# A minibinder against an NLP/P60 protein

The target was an NLP/P60 protein from Aurantimonas sp. 22II-16-19i.

Target sequence: MSAVTLPTSPRWTARYVGLRFRPHGRDRNGVDCWGLHRLVLADECSIAVPSYADAYVSHAEAAEIAAVLDSQRAAEPWLPVEPGRERMFDMAVFLDGTIAGHVATVVVPGEMLHVSAHHPARVEPYNTGEWQPRFLGFHRHRLLAALGGSR

Starting binder: DEDDEDFGGMPLMHQIPFIRALLNKIRAVKPEKAAEANAIEAELDRVAADPSLSDEEKARKIRRLIRRGVKIYRQ

Folding the sequences together gives this model.
């Protein structure tokens, strides 16, 4: 087991609810849907999902991280998860428009944390309501899979 | 296109989980289109692995594959 201790209750969402949407946003002053998922994995799971530009510009190890992204399977660290087997911190993926994807973070089965252009970060259902028909699948980061969530 | 509001400008490395989820969904709910989904995924793999393509060129080609996948999904 890594030194990382994962939250076991959904109370961590309180740190994110109300965060403002910002196109390409990657920090608490504004996030887009992908930025929110990355922030949650970084802050709650100690999992760095490298951003294309912003994260590496601001970090001393940017060249080494970029080489990792370019050369290895960590550039695609997402394992598919069968619906019904999703767990806290899994990525939920939706079709939103013709070529746009939307992503959210599973909080508990049936509920997700996400942000969209007209609504700040919030917890909503993914298995009913407007997002249910757009649902495409779940992914789990390989480091979360390695931790197992052994219950 | 109707996705302007969603800022569908995900970076290349994040477009890939999206298209994989889309292709898996097609195979699951439209098995008669699985061959088409498999063809798209084979091209995705060739594009992602091609060292002669810049990240911008890869992203452009993958966006076309996404459009093709969405059309198949909606048929």
């Amino acid at each position: 087991m890594s030194a990382v201790t994962l939250p076991t209750s959904p109370r961590w969402t309180a740190r994110y609810v109300g965060l403002r949407f910002r196109p390409h946003g990657r920090d608490r002053n504004g996030v887009d849907c992908w930025g929110l998922h990355r922030l949650v994995l970084a802050d709650e799971c100690s999992i760095a999902v490298p951003s294309y530009a912003d994260a590496y510009v601001s970090h001393a190890e940017a060249a080494e991280i970029a080489a990792v992204l370019d050369s290895q399977r960590a550039a695609e660290p997402w394992l598919p998860v069968e619906p019904g087997r999703e767990r806290m911190f899994d990525m939920a993926v939706f079709l939103d428009g013709t070529i746009a994807g939307h992503v959210a973070t599973v909080v508990v089965p049936g509920e997700m944390l996400h942000v969209s252009a007209h609504h700040p970060a919030r917890v909503e259902p993914y298995n009913t309501g407007e997002w249910q028909p757009r649902f495409l699948g779940f992914h789990r980061h390989r480091l979360l899979a390695a931790l197992g969530g052994s219950r | 296109d109707e996705d302007d509001e969603d800022f569908g400008g995900m970076p290349l490395m994040h477009q890939i989980p999206f298209i994989r989820a889309l292709l898996n969904k097609i195979r699951a709910v439209k098995p008669e289109k699985a061959a088409e989904a498999n063809a798209i995924e084979a091209e995705l793999d060739r594009v992602a692995a091609d060292p002669s393509l810049s990240d911008e060129e890869k992203a452009r080609k993958i966006r076309r594959l996404i459009r093709r996948g969405v059309k198949i999904y909606r048929q």

However plausible they look, all structures and binding effects here were computed, not measured.

## The N-terminal loop and its neighbouring helix

The first mutant combined p.Pro11Arg and p.Leu22Phe. The binder's Pro11, in the N-terminal loop, had grazed the target's Arg26 and Trp34, while Leu22, in the first helix, had rested against target Leu136. The predicted outcome was a large loss of binding. No reliable placement emerged for the binder. Repulsion from target Arg26 or crowding at Leu136 might have been responsible, but this mutant could not separate the two.

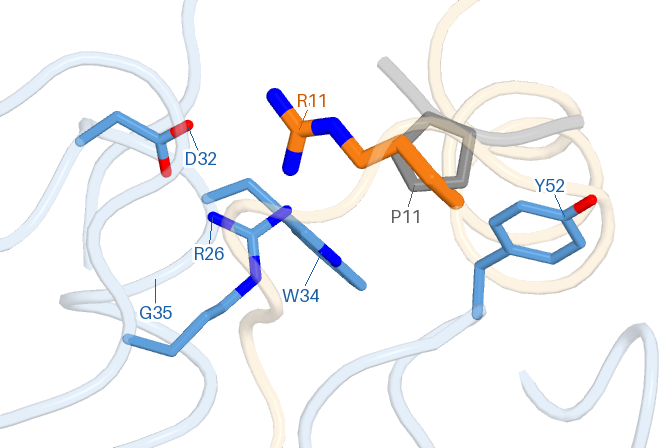
The p.Pro11Arg edit, laid onto the earlier pose near target Arg26, Trp34 and Tyr52, with the old side chain gray, the new one orange and target residues blue. Here and below, any dashes link polar atoms that lie close in one sampled model; the text counts only contacts that most of the models share.

Next, p.Asp6Arg reversed the charge of a loop residue that had made no lasting contact with the target. Binding was expected to stay about level with the parent sequence, the best design so far. The arginine found no partner either, although the pose shifted and binder Phe7 met target Ala100. Charge probably mattered little this far from the surface.

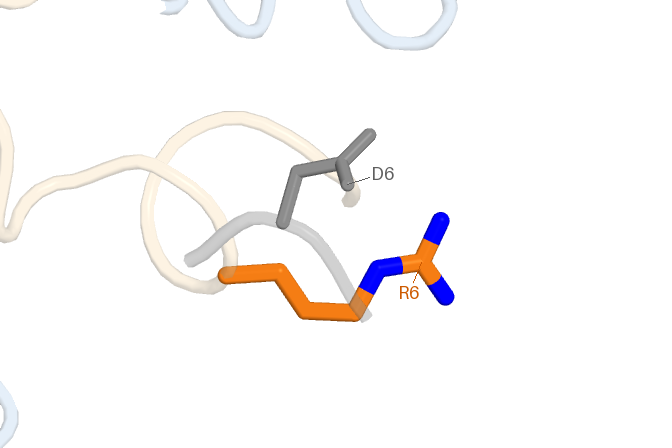
The p.Asp6Arg edit, with the old binder laid onto the new pose and no target residue near enough to draw.

The edit p.Pro11Asn replaced the loop proline lying lightly against target Arg26 and Trp34. With it, the design became a tighter binder in the prediction, and this was the new parent sequence. Asn11 only brushed target Trp34, Ser51 and Tyr52, but the pose moved: binder Met13 reached target Pro50, while binder Met10 left target Gly101. Removing proline's backbone constraint may have let the first helix settle more favorably.

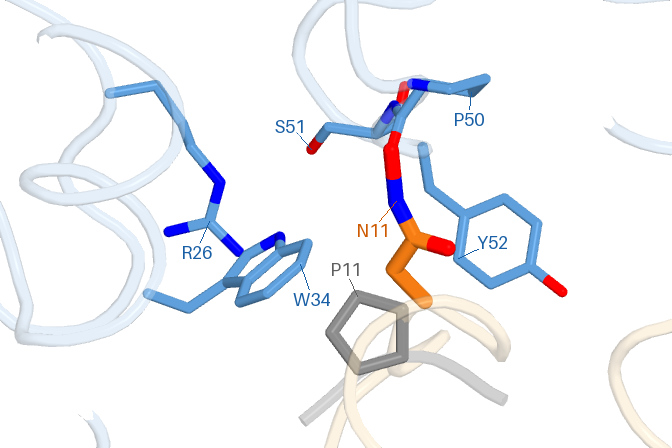
The p.Pro11Asn edit among target Arg26, Trp34, Ser51 and Tyr52.

The following mutant paired the reversion p.Asn11Pro with p.Met13Pro. Asn11 had skimmed target Trp34, Ser51 and Tyr52, and Met13, early in the first helix, had lain against target Trp34, Pro50 and Pro77. The modelled association was much weaker than in the parent sequence. In a shifted pose, Pro11 leaned on Trp34 and binder Met10 regained target Gly101, but Pro13 made only glancing contacts. Losing methionine's long, pliable side chain probably added to the cost of undoing the earlier gain.

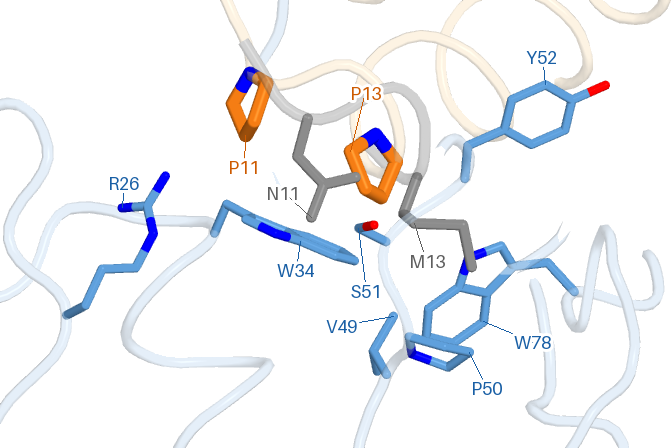
The p.Asn11Pro and p.Met13Pro edits near target Trp34, Pro50, Tyr52 and Trp78.

With p.Met10Phe, an aromatic ring replaced a loop methionine that had just reached target Tyr52. The binder's hold was predicted to remain about the same. Phe10 made fuller contact with Tyr52, yet that brought no clear benefit, perhaps because a mobile loop gains little from a single surface contact.

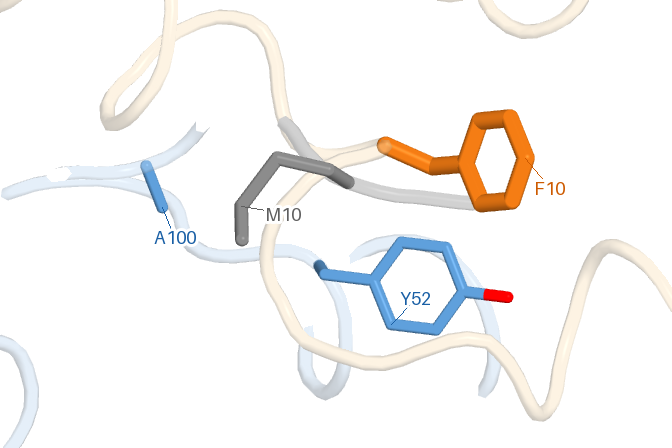
The p.Met10Phe edit beside target Tyr52 and Ala100.

Then came p.Phe7Leu with p.Pro17Asn. Phe7, in the loop, had no persistent partner, whereas Pro17, in the first helix, had nestled against target Trp78, Met91 and His139 and formed a backbone hydrogen bond to His139. The computed result was a large loss of binding, and the complex could not be modelled with confidence. A polar amide in that largely nonpolar patch seemed the likelier cause, though neither edit was tested alone.

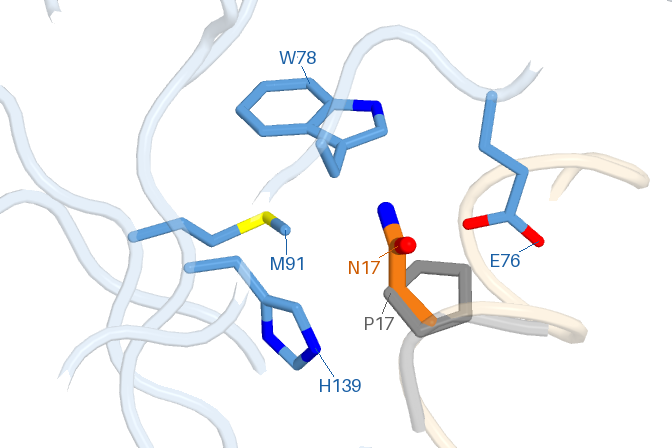
The p.Pro17Asn edit with target Glu76, Trp78, Met91 and His139.

## The first helix opposite Leu136 and Glu76

The edit p.Leu22Phe was then made on its own, enlarging the side chain that rested on target Leu136. Binding was expected to fall far below that of the parent sequence. Again there was no dependable pose. The rigid ring probably did not fit the space that leucine filled, and this edit could have accounted for the first mutant's result without any help from Arg11.

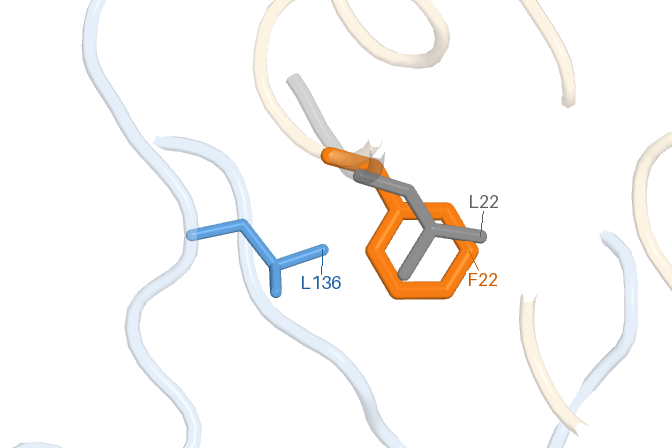
The p.Leu22Phe edit, laid onto the earlier pose beside target Leu136.

In p.Ile16Glu, an acid replaced the first-helix isoleucine that had lain against target Glu76. The design became a far weaker binder in the prediction. It had no convincing position on the target, plausibly because a nonpolar contact had been exchanged for two negative charges side by side.

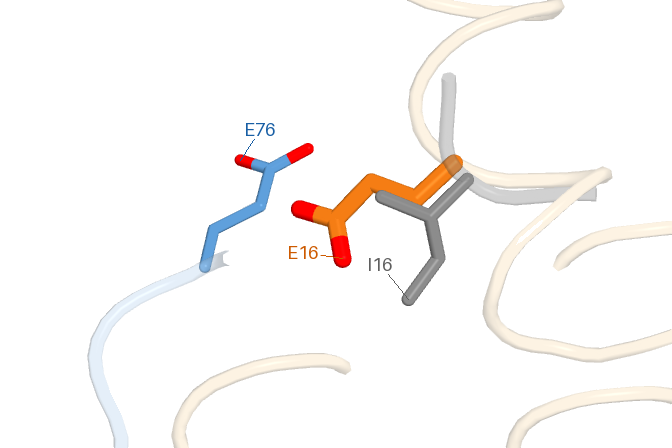
The p.Ile16Glu edit next to target Glu76.

One helical turn along, p.Arg20Asn shortened a residue that had both leaned on target Glu76 and formed a salt bridge with it. The predicted interaction was much weaker than in the parent sequence. Asn20 still hydrogen-bonded to Glu76, but the pose shifted, binder Ile16 lost that glutamate, and binder Val70 met target Thr98. A short, neutral amide apparently could not replace arginine's charge and reach.

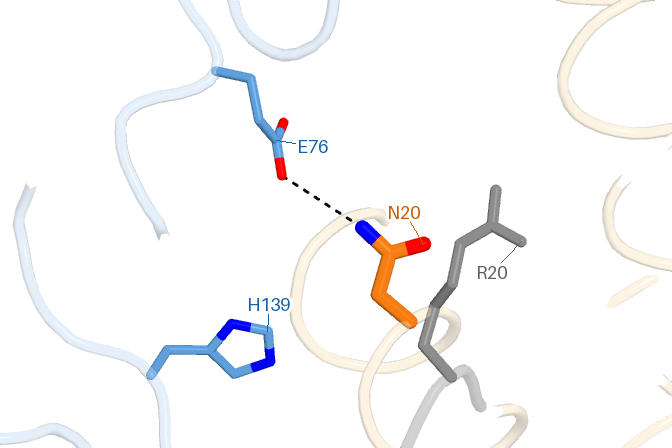
The p.Arg20Asn edit with target Glu76 and His139.

The edit p.Arg20Tyr put an aromatic ring in place of the same salt-bridging arginine. The binder's grip was predicted to loosen greatly. As the pose moved, Tyr20 settled on target Ala75, binder Ile16 slid from target Glu76 to Ala74, and binder Pro17 lost its hydrogen bond to target His139. Since neither a polar nor a bulky neutral residue had served, the positive charge was probably what mattered.

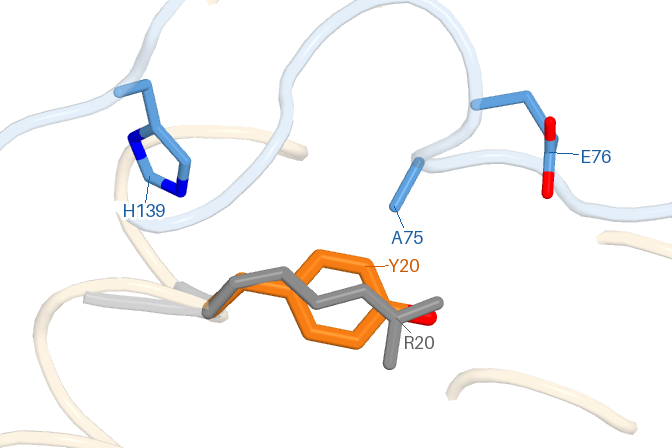
The p.Arg20Tyr edit near target Ala75, Glu76 and His139.

## The third helix and the target's helical flank

In the binder's third helix, p.Asp55Leu removed an aspartate that had touched target Tyr52 and formed a salt bridge with target Arg73. The predicted outcome was a gain in binding, and the edit was carried forward. Leu55 sat against Ala62 and Ile65 on a target helix. Covering that nonpolar surface was presumably worth more than the ion pair, as exposed salt bridges often contribute little.

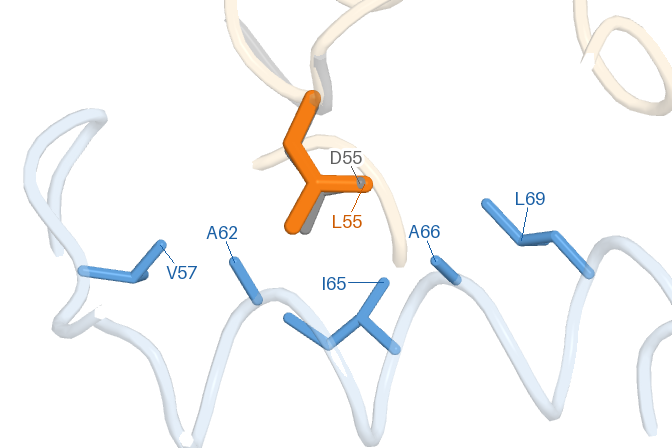
The p.Asp55Leu edit, with the old binder laid onto the new pose, near target Ala62, Ile65, Ala66 and Leu69.

## Leu136 and the surface around Trp78

Back in the first helix, p.Leu22Ile changed the shape, but not the size, of the residue against target Leu136. Binding was expected to decrease relative to the parent sequence. Ile22 only grazed Leu136, and binder Pro17 lost its hydrogen bond to target His139, although binder Met13 gained target Pro77. Branching closer to the backbone probably left isoleucine short of its partner.

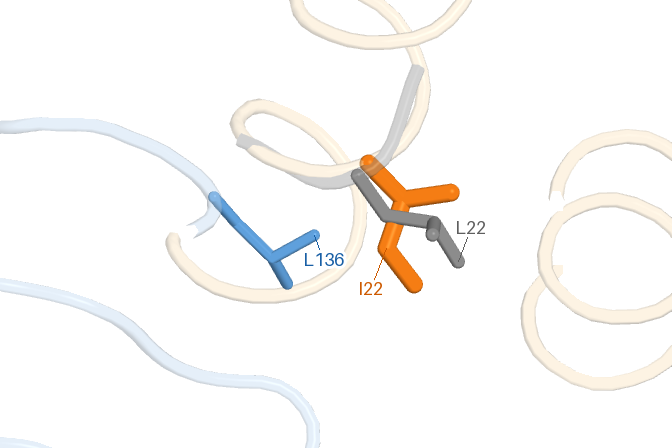
The p.Leu22Ile edit beside target Leu136.

The next mutant joined p.Gly9Lys to p.Leu22Val. Gly9, in the loop, had brushed target His24, and Leu22 had been seated on target Leu136. The design was modelled as a weaker binder. Lys9 and Val22 made only faint contact with those respective partners; binder Met13 gained target Val68, and the hydrogen bond to target His139 disappeared again. The resemblance to isoleucine pointed to valine's short reach, though a cost from the lysine could not be excluded.

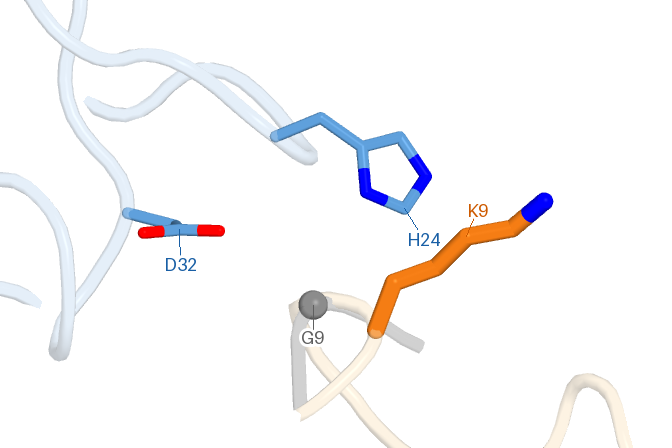
The p.Gly9Lys edit near target His24 and Asp32.

The edits p.Pro17Ile and p.Leu44Phe were made together. Pro17 had contacted target Trp78 and Met91, with its backbone hydrogen bond to His139, while Leu44, in the second helix, had no regular partner. The computed association was stronger than in the parent sequence, and both edits were kept.

Ile17 lacked the hydrogen bond but fitted against target Trp34, Trp78, Met91 and His139, while Phe44 skimmed target Leu69. Binder Asn11, Leu12 and Met13 gained contact with target Trp34, Ile65 and Pro77, respectively, and binder Phe18 left target Ala100. Better filling of the nonpolar patch and a more regular helix were plausible explanations, but the credit belonged to the pair.

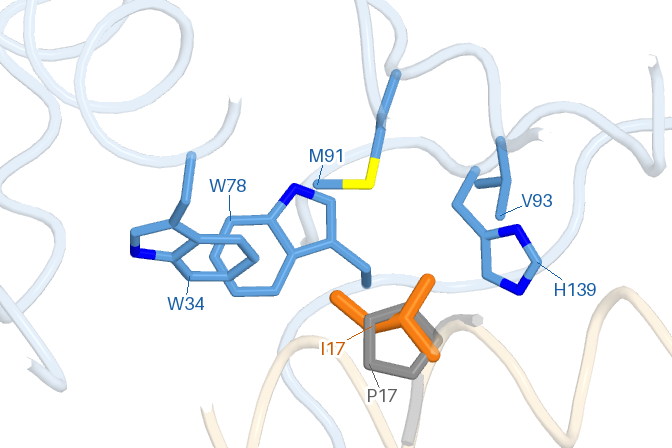
The p.Pro17Ile edit among target Trp34, Trp78, Met91 and His139.

## The second helix opposite Arg73

The edit p.Glu41Asp shortened a second-helix acid that had lain along target Arg73 and formed a salt bridge with it. The binder's hold was predicted to stay much as it was. Asp41 kept the bridge without the close packing, and binder Phe44 settled more fully on target Leu69. Side-chain length seemed unimportant while the charge remained.

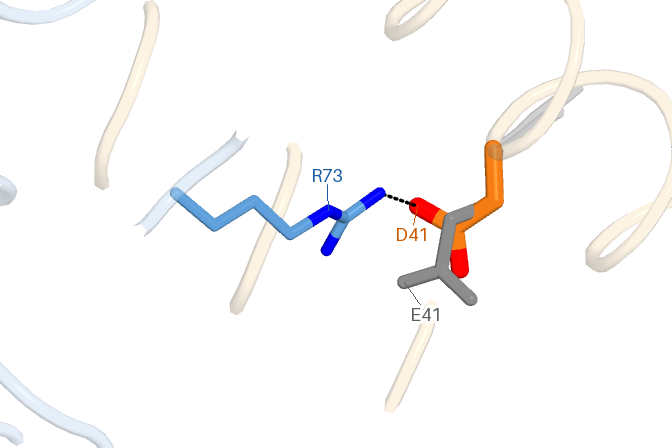
The p.Glu41Asp edit facing target Arg73.

## The surfaces around Trp34 and Leu95

Another mutant combined p.Met13Pro and p.His14Tyr in the first helix. Met13 had by then spread across target Trp34, Tyr52, Val68, Pro77 and Trp78, and His14 had sat against target Trp34, Gly101, His102 and Val103. The predicted result was a large loss of binding.

Pro13 reached only target Tyr52 and Ile65, whereas Tyr14 kept most of histidine's neighbours and hydrogen-bonded to the His102 backbone. Binder Ala21, Glu41 and Leu55 also lost packing against the target. Proline was the stronger suspect, having now appeared at position 13 in two much poorer mutants, though never as the only edit.

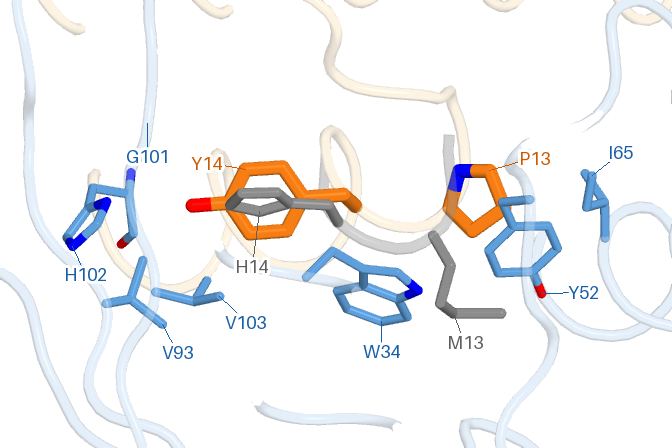
The p.Met13Pro and p.His14Tyr edits near target Trp34, Tyr52, Ile65 and His102.

Next, p.His14Met was paired with p.Arg74Asn. His14 had occupied the site beside target Trp34 and Gly101 to Val103, and binder Arg74, in the third helix, had hydrogen-bonded to the backbone of target Gly97. Binding was expected to remain about level with the parent sequence.

Met14 kept histidine's contacts and added target Cys33, while Asn74 lost the hydrogen bond and merely brushed target Leu95. Binder Met10 and Phe18 gained target Ala100, but binder Asn11 and Val70 lost target Trp34 and Ile99, respectively. Either both edits were tolerated or their effects cancelled.

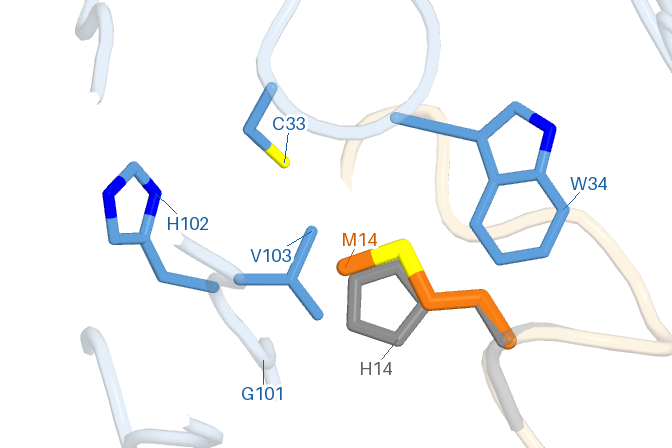
The p.His14Met edit with target Cys33, Trp34, Gly101, His102 and Val103.

In the third helix, p.Tyr73Phe removed the hydroxyl from a binder ring lying against target Leu95 and Leu136. In the prediction, the binder became neither tighter nor weaker to any real degree. Phe73 kept both contacts, suggesting that the ring did the work.

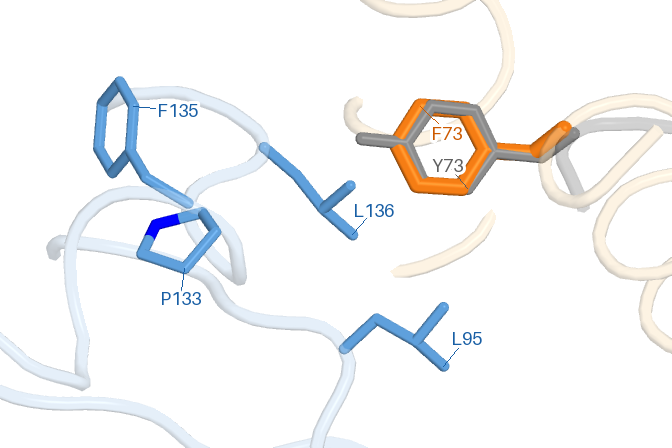
The p.Tyr73Phe edit near target Leu95, Pro133, Phe135 and Leu136.

## The complete interface

The best design carried p.Pro11Asn, p.Pro17Ile, p.Leu44Phe and p.Asp55Leu. It was predicted to bind far better than the starting design, through a confidently modelled interface.

Final binder: DEDDEDFGGMNLMHQIIFIRALLNKIRAVKPEKAAEANAIEAEFDRVAADPSLSLEEKARKIRRLIRRGVKIYRQ

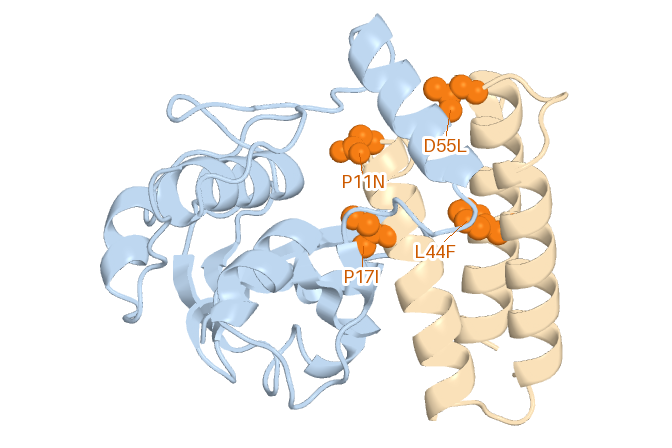
The final complex, with the target pale blue, the binder pale orange and the side chains that differ from the start as orange spheres.

The predictions favored a largely nonpolar face on the binder's first helix. That meant a long, flexible Met13 across target Trp34, Tyr52 and Trp78, and a hydrophobic residue at 17, with isoleucine succeeding alongside Phe44. Position 14, beside target Trp34 and Val103, appeared to accept histidine or methionine. Leucine was the preferred shape at 22, against target Leu136. Binder Phe18 and Ala21 covered the nearby target strands, and binder Lys25 hydrogen-bonded to the target's Phe135 backbone, but these were never varied.

Around that face, the predictions favored asparagine over proline at binder position 11, arginine at 20 for target Glu76, and leucine over aspartate at 55 for the target helix around Ala62. Either acid at 41 could pair with target Arg73, and either tyrosine or phenylalanine at 73 could cover target Leu95 and Leu136. The loop edits at 6 and 10 made little difference.

They argued against an acid at binder position 16, neutral replacements for Arg20, and aromatic or beta-branched residues at 22. Proline at 13 and asparagine at 17 also looked best avoided, although that evidence came only from paired edits.